Q: Which surface of the target does the binder cover?

A: The target is the UPF0225 protein ABN611_35135. The binder, a nanobody, covers a long loop and the adjoining faces of helices and strands. All structures and binding changes here come from a computational model rather than from measurement.

Q: Here is the target: MPVPSSCPCGQGASYAACCQPLHLGKTTASTAEQLMRSRYTAFVMRDAAYLRRTWSVTTRPAALDFHFPDREWTGLEILDTTGGSPFHSEGTVEFRAHYTTNGRPGAQHENSTFTREAGEWVYVAAL

And here is the starting nanobody: DVQLVESGGGLVQAGGSLRLSCAASGFTFSNYGMYWGRQAPGKGREWVSFIKYDGSYKAYASSVKGRFTISRDNAKNTLYLQMNNLKPEDTALYYCAKQDTDSFDSEGSWGQGTQVTVSS

In silico complex, binder last:
Amino acid sequence: MPVPSSCPCGQGASYAACCQPLHLGKTTASTAEQLMRSRYTAFVMRDAAYLRRTWSVTTRPAALDFHFPDREWTGLEILDTTGGSPFHSEGTVEFRAHYTTNGRPGAQHENSTFTREAGEWVYVAAL
Amino acid sequence: DVQLVESGGGLVQAGGSLRLSCAASGFTFSNYGMYWGRQAPGKGREWVSFIKYDGSYKAYASSVKGRFTISRDNAKNTLYLQMNNLKPEDTALYYCAKQDTDSFDSEGSWGQGTQVTVSS
């Protein structure tokens, strides 16, 4: 698969300068928002390993499936955050992820919760 | 297709007990965490309890902690909620839900619910 020229998460940088170092394990997310953006990009790229290792051990499922194979993600809009700074241990990120299914537009709206495990941000659950 | 069917609700006097069941089909039950939620008349949905896929972690809303116990039987594809010392404020439609395996796949993971009514 060709590497996308701009990162799917929408911060304006290339994938190589944005989410790829996190996906490769060269660095870790500094904020809950950065983690959320990296997980969105991992869904776009169907990177199950990254999604599993950034999921809280308390809520992580036994298997990770991509339930909507026909859904093509077209953008990510961050709506609000609480906590989640480099100095917090918990945070939330509210977002809208846009997609098309067979040419029809849709959006997923979620307020996701995050915490630190062993000093690193991980996804816990949706509110 | 995911199917979740709740049962065990009913009318009970305050201080009483009920055991709710949720029969699951259409997915590999033992791969996913499960939730109980409830919705009282005129209120939004309230999270009640969560159980990890293997039962090794359980969590409860503060309003029910110490009174409700979540459990699962992965061999029977069944989720349970034991509700003790019921109060009138526990009156609600109770429903189970399957944990989404990606944060963008939440549709269709709720049951229709079973009514619990607690009289004083």
């Amino acid at each position: 698969m060709p590497v996308p020229s701009s990162c799917p998460c929408g911060q304006g940088a290339s994938y190589a300068a944005c989410c790829q170092p996190l996906h490769l394990g060269k660095t870790t997310a500094s904020t809950a928002e950065q983690l959320m953006r990296s997980r969105y990009t991992a869904f776009v790229m169907r990177d199950a390993a990254y999604l599993r290792r950034t999921w809280s051990v308390t809520t992580r499922p036994a298997a990770l499936d991509f339930h909507f194979p026909d859904r093509e993600w077209t953008g990510l809009e961050i709506l609000d955050t609480t906590g989640g700074s480099p100095f917090h241990s918990e945070g939330t990120v509210e977002f809208r992820a846009h997609y098309t299914t067979n040419g029809r537009p849709g959006a997923q709206h979620e307020n996701s919760t995050f915490t630190r495990e062993a000093g690193e941000w991980v996804y816990v659950a949706a509110l | 297709d995911v199917q979740l069917v709740e049962s065990g609700g009913g009318l009970v006097q305050a201080g009483g007990s009920l055991r709710l069941s949720c029969a699951a089909s259409g997915f590999t039950f033992s791969n996913y965490g499960m939730y109980w939620g409830r919705q009282a008349p005129g209120k939004g949905r309230e999270w009640v309890s969560f159980i990890k896929y293997d039962g090794s972690y359980k969590a409860y809303a503060s309003s029910v902690k110490g009174r409700f116990t979540i459990s699962r039987d992965n061999a029977k594809n069944t989720l349970y909620l034991q509700m003790n010392n019921l109060k009138p404020e526990d009156t609600a439609l109770y429903y189970c839900a399957k944990q989404d395996t990606d944060s963008f796949d939440s549709e269709g993971s709720w049951g229709q619910g079973t009514q619990v009514t607690v009289s004083s």

Numbering runs sequentially along each chain, without an antibody scheme. Calling the best design so far the reference, what does the binder swap Y53L in CDR2 do?

A: Predicted affinity decreases. Y53 rests against the target's P61 and A62, and the mutant cannot be placed reliably. Aromatic rings often stack well on proline, so leucine may be a poorer partner for this part of the loop.

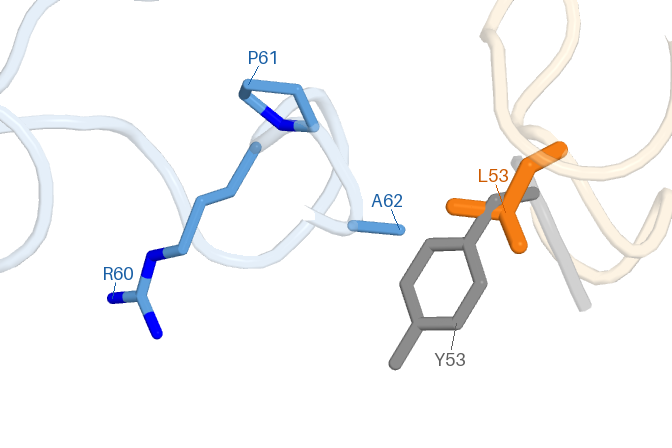
Y53L is shown near target R60, P61 and A62, with the old side chain gray, the new one orange and target residues blue. These views use one predicted model apiece and draw its polar contacts as dashes; the text follows the consensus of the predictions, so the two can differ.

Q: What about T101L in CDR3?

A: It is predicted to weaken binding. T101 touches target P61 and L64 and hydrogen-bonds to H67 and the D65 backbone. Leucine has no hydroxyl for such bonds, a plausible cost in this version of CDR3, although the mutant's pose is uncertain.

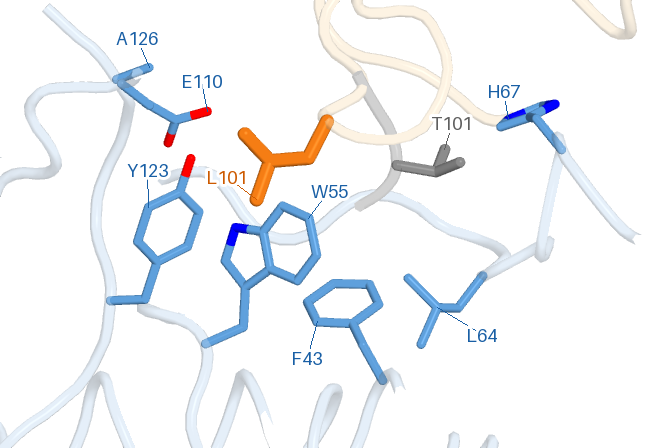
T101L is laid onto the reference pose, near target F43, W55, L64 and H67.

Q: And T101L together with D102L and S106P?

A: This mutant is predicted to bind worse. Besides T101's bonds, the reference has D102 against target F43 and S106 hydrogen-bonded to target Q108. Removing these polar groups may unsettle CDR3, but there is no dependable pose to confirm that.

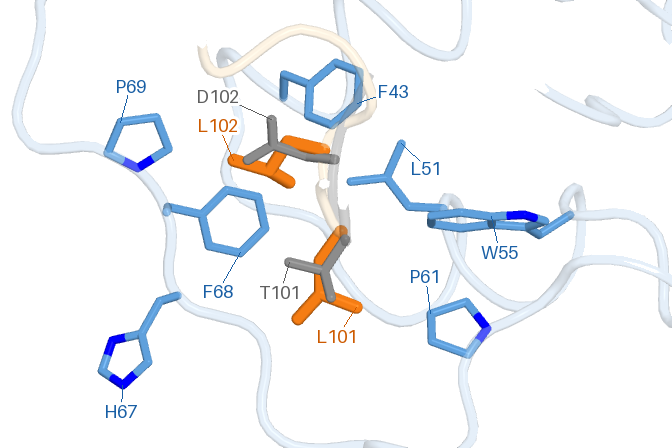
T101L and D102L appear with target residues including F43, W55, H67 and F68.

Q: How does K52H in CDR2 fare?

A: It is expected to reduce affinity. K52 donates a hydrogen bond to the target's V57 backbone and lies along T58. The mutant's placement is unclear, but histidine may be too short to make that bond.

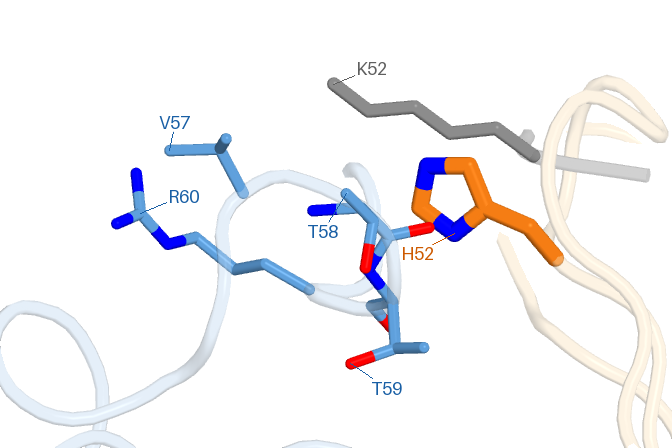
K52H is shown beside target V57, T58, T59 and R60.

Q: What happens with Q99H in CDR3?

A: Predicted affinity falls. Q99 hydrogen-bonds to the backbone of target T59. A rigid ring may fail to reproduce the flexible amide's geometry, though no trustworthy pose emerges.

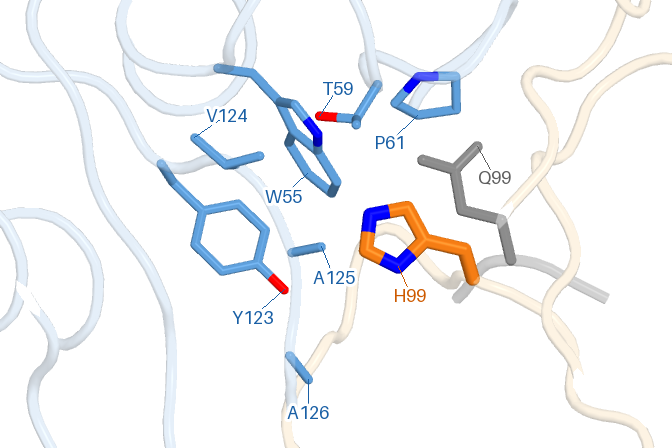
Q99H appears with target residues including W55, T59 and P61.

Q: Suppose Y35M in CDR1 is combined with Y53K and Y57D in CDR2?

A: Binding is predicted to weaken, so the starting design remains the reference. Y35 only grazes target A125, while Y53 covers P61 and A62, and Y57 covers T58. Trading aromatic surfaces for charges probably sacrifices packing, but the pose is unresolved and the swaps cannot be judged separately.

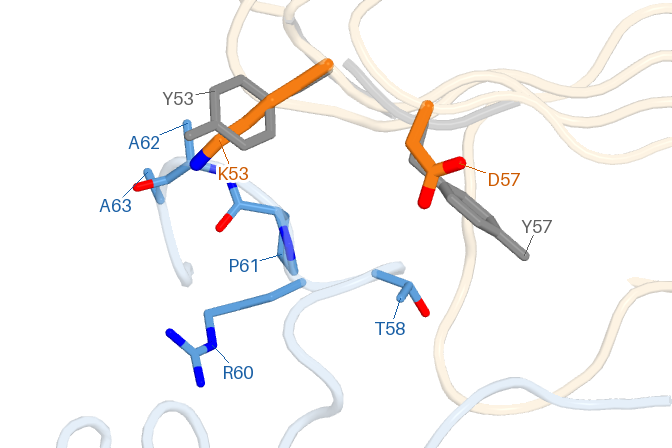
Y53K and Y57D are laid onto the reference pose, near target T58, P61 and A62.

Q: What does T101Q do?

A: It is predicted to bind worse, with no reliable pose. Glutamine is polar but longer than threonine, and may not fit beside target P61 and L64 while bonding to D65 and H67. Taken with T101L, this suggests that the starting CDR3 prefers a compact residue here.

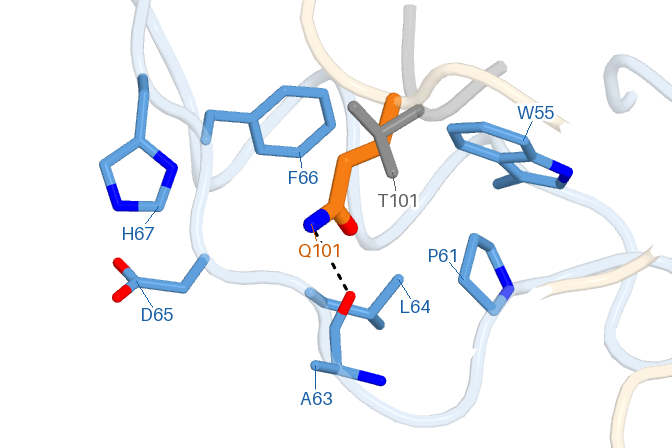
T101Q is shown among target residues including P61, L64, D65 and H67.

Q: And S103G in CDR3?

A: Predicted affinity increases, and this mutant becomes the reference. S103 only brushes target F43, Q108, E110 and Y123, and glycine keeps just a faint touch on F43. The contacts don't explain the gain; perhaps glycine lets the loop bend more comfortably.

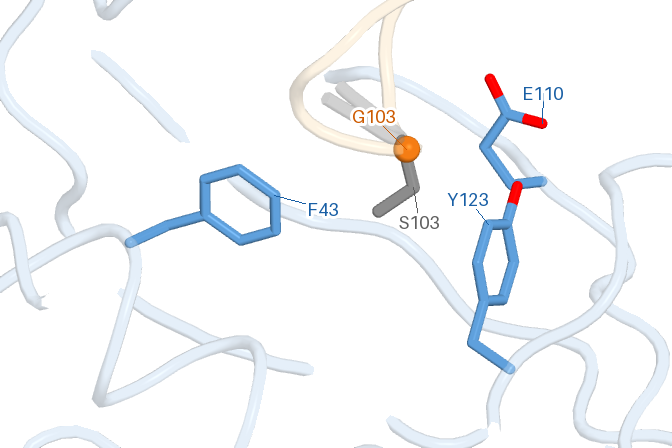
S103G appears with target F43, E110 and Y123.

Q: With G103 in place, what does Q99G do?

A: It is expected to reduce affinity sharply. Q99 bonds to the target's T59 backbone and now also leans on P61. Glycine has no side chain for either job, which may be why the mutant has no well-defined pose.

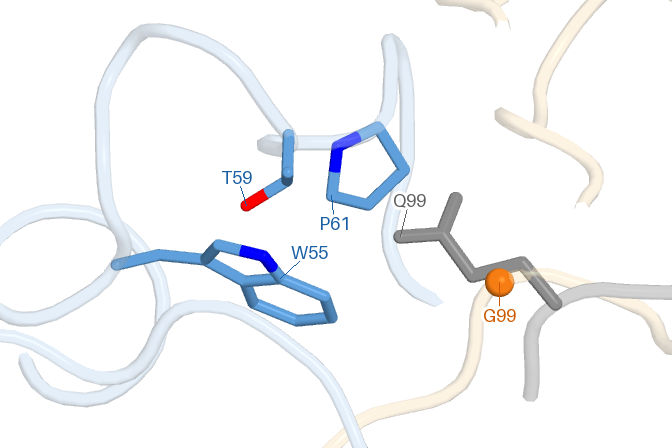
Q99G is shown near target W55, T59 and P61.

Q: How about F104P in CDR3?

A: It is predicted to strengthen binding greatly, and joins G103 in the reference. F104 contacts target M36, Y40, F43, W73, F95 and Q108, and proline keeps all but Y40 and Q108. Meanwhile, binder D100 gains a hydrogen bond to target Q108, and binder S106 settles against A125. Proline may brace the loop in a useful shape while still offering this hydrophobic patch a nonpolar ring.

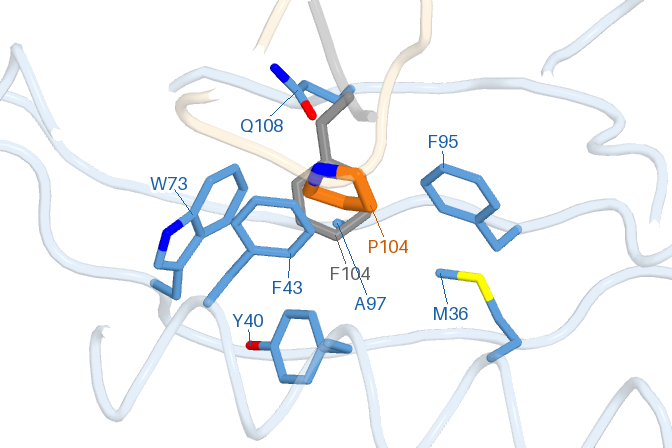
F104P appears with target residues including M36, F43, W73 and F95.

Q: What comes of Y57H, D102S and S106Y together?

A: Predicted affinity decreases steeply. H57 still meets target T58. D102, by now lying against target F66, H67 and F68 and hydrogen-bonded to H67, becomes a serine that reaches only F68. Y106 keeps the backbone bond to target E110, loses serine's other bond to it, and moves from A125 to A126.

Elsewhere, binder T101 and D105 gain packing, but the bonds from D100 to target Q108 and from T101 to target D65 vanish, as does framework W47's contact with L127. The lost hydrogen bonds plausibly outweigh the gains, though no single swap can be blamed.

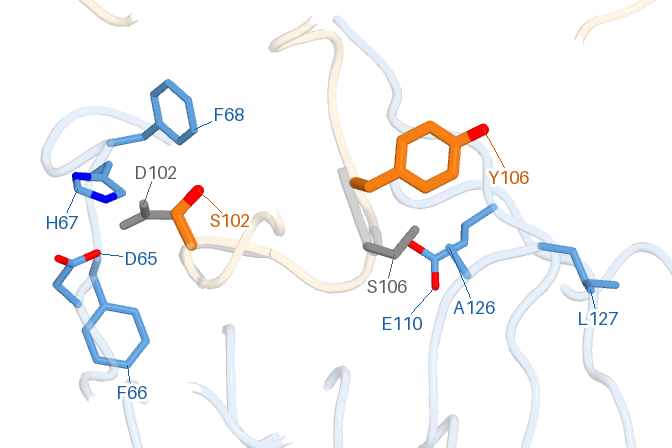
D102S and S106Y are shown with target residues including H67, F68, E110 and A126.

Q: What about D100G, T101L and D102L?

A: This combination is expected to enhance affinity, and it becomes the reference. The pose shifts. G100 gives up the bond to target Q108 and just skims W55. L101 loses threonine's bond to D65 but nestles among target F43, W55, L64, D65 and F66. L102 leaves H67 and its neighbours for Y40 and F43. Binder Y35 gains packing and a hydrogen bond at target A126, and Y57 reaches T59, while P104 leaves M36, F43 and W73.

Burying leucines against aromatic residues may repay the lost polar bonds. Both appeared in an earlier mutant predicted to bind worse, so their value probably depends on the surrounding loop, which here has G100, G103 and P104 and lacks P106.

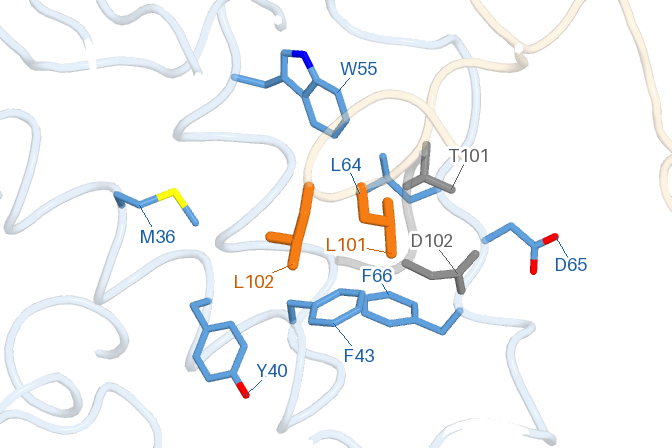
D102L and T101L appear near target Y40, F43, W55 and F66, with the old binder laid onto the new pose.

Q: How do L101T, P104F and S106N fare?

A: The mutant is predicted to bind far worse. T101 keeps target F43 and F66 and adds a backbone bond to R39, but loses W55, L64 and D65. F104 still touches target A126 but lacks proline's backbone bond to Q108. Neither residue at 106 holds a lasting contact. Binder L102 and G103 gain backbone bonds, while Y35 loses its packing against A126. Less hydrophobic burial and a looser loop could both contribute.

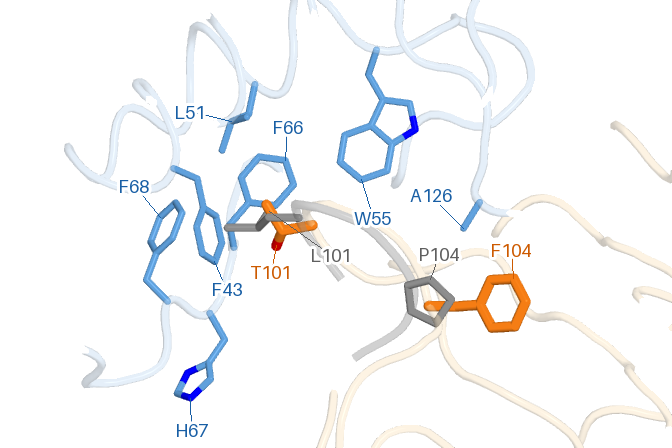
L101T and P104F are shown with target residues including F43, W55, F66 and A126.

Q: What does Q99G do in the present reference?

A: Again, predicted affinity drops greatly. Q99 lies against target W55 and P61 and bonds to the T59 backbone, whereas glycine makes no persistent contact. Binder L102 picks up target F95, and D105 forms a salt bridge with target R71, but apparently these cannot replace the glutamine.

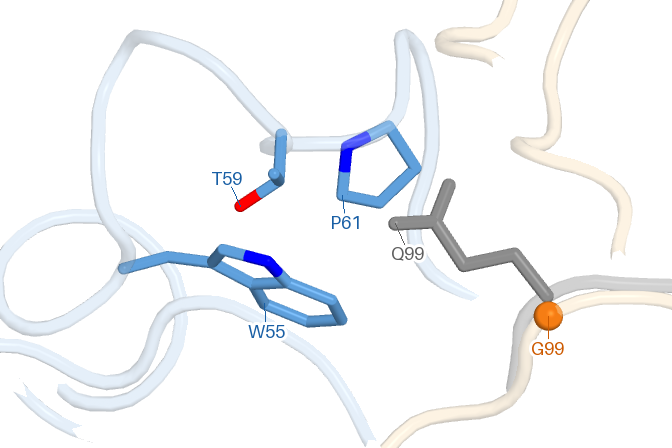
Q99G appears beside target W55, T59 and P61.

Q: And Y32M, F50T and Q99V, one in each CDR?

A: They are predicted to weaken binding severely, leaving no credible pose. In the reference, Y32 covers target A63 and D65, and F50 meets T59. Both rings disappear, and valine cannot supply Q99's hydrogen bond to T59. That fits the earlier swaps at 99, although the three effects cannot be separated.

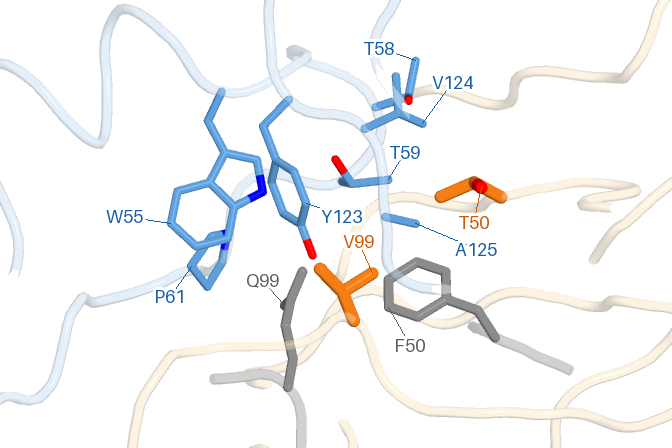
Q99V and F50T are shown with target residues including W55, T59 and P61.

Q: Which design comes out best overall?

A: The one carrying D100G, T101L, D102L, S103G and F104P. It is predicted to bind far better than the start, with a confidently modelled interface.

Its sequence is: DVQLVESGGGLVQAGGSLRLSCAASGFTFSNYGMYWGRQAPGKGREWVSFIKYDGSYKAYASSVKGRFTISRDNAKNTLYLQMNNLKPEDTALYYCAKQGLLGPDSEGSWGQGTQVTVSS

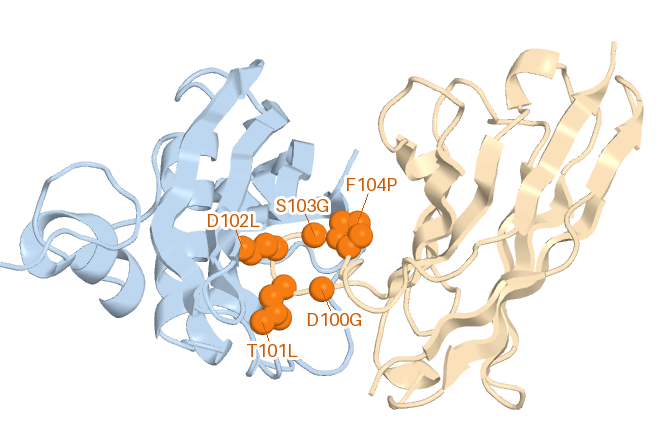
The whole final complex is shown with the target pale blue, the binder pale orange and side chains that differ from the start as orange spheres.

Q: What does this target want from a binder?

A: Along the target loop from V57 to D65, the predictions favor backbone recognition by binder N31, K52 and Q99, flanked by aromatic packing from Y32, F50, Y53 and Y57. Single swaps support the long lysine at 52, the ring at 53 and especially the glutamine at 99.

Against the target's Y40, F43, W55 and F66, they favor leucines at binder 101 and 102, in a loop with glycines at 100 and 103 and proline at 104. Binder Y35 and W47 add hydrogen bonds to target A126 and E110, and E107 forms a salt bridge with R71.

The predictions argue against shortening the side chains that bond to the target backbone, stripping the aromatics around them, or enlarging position 101 without reshaping the rest of CDR3.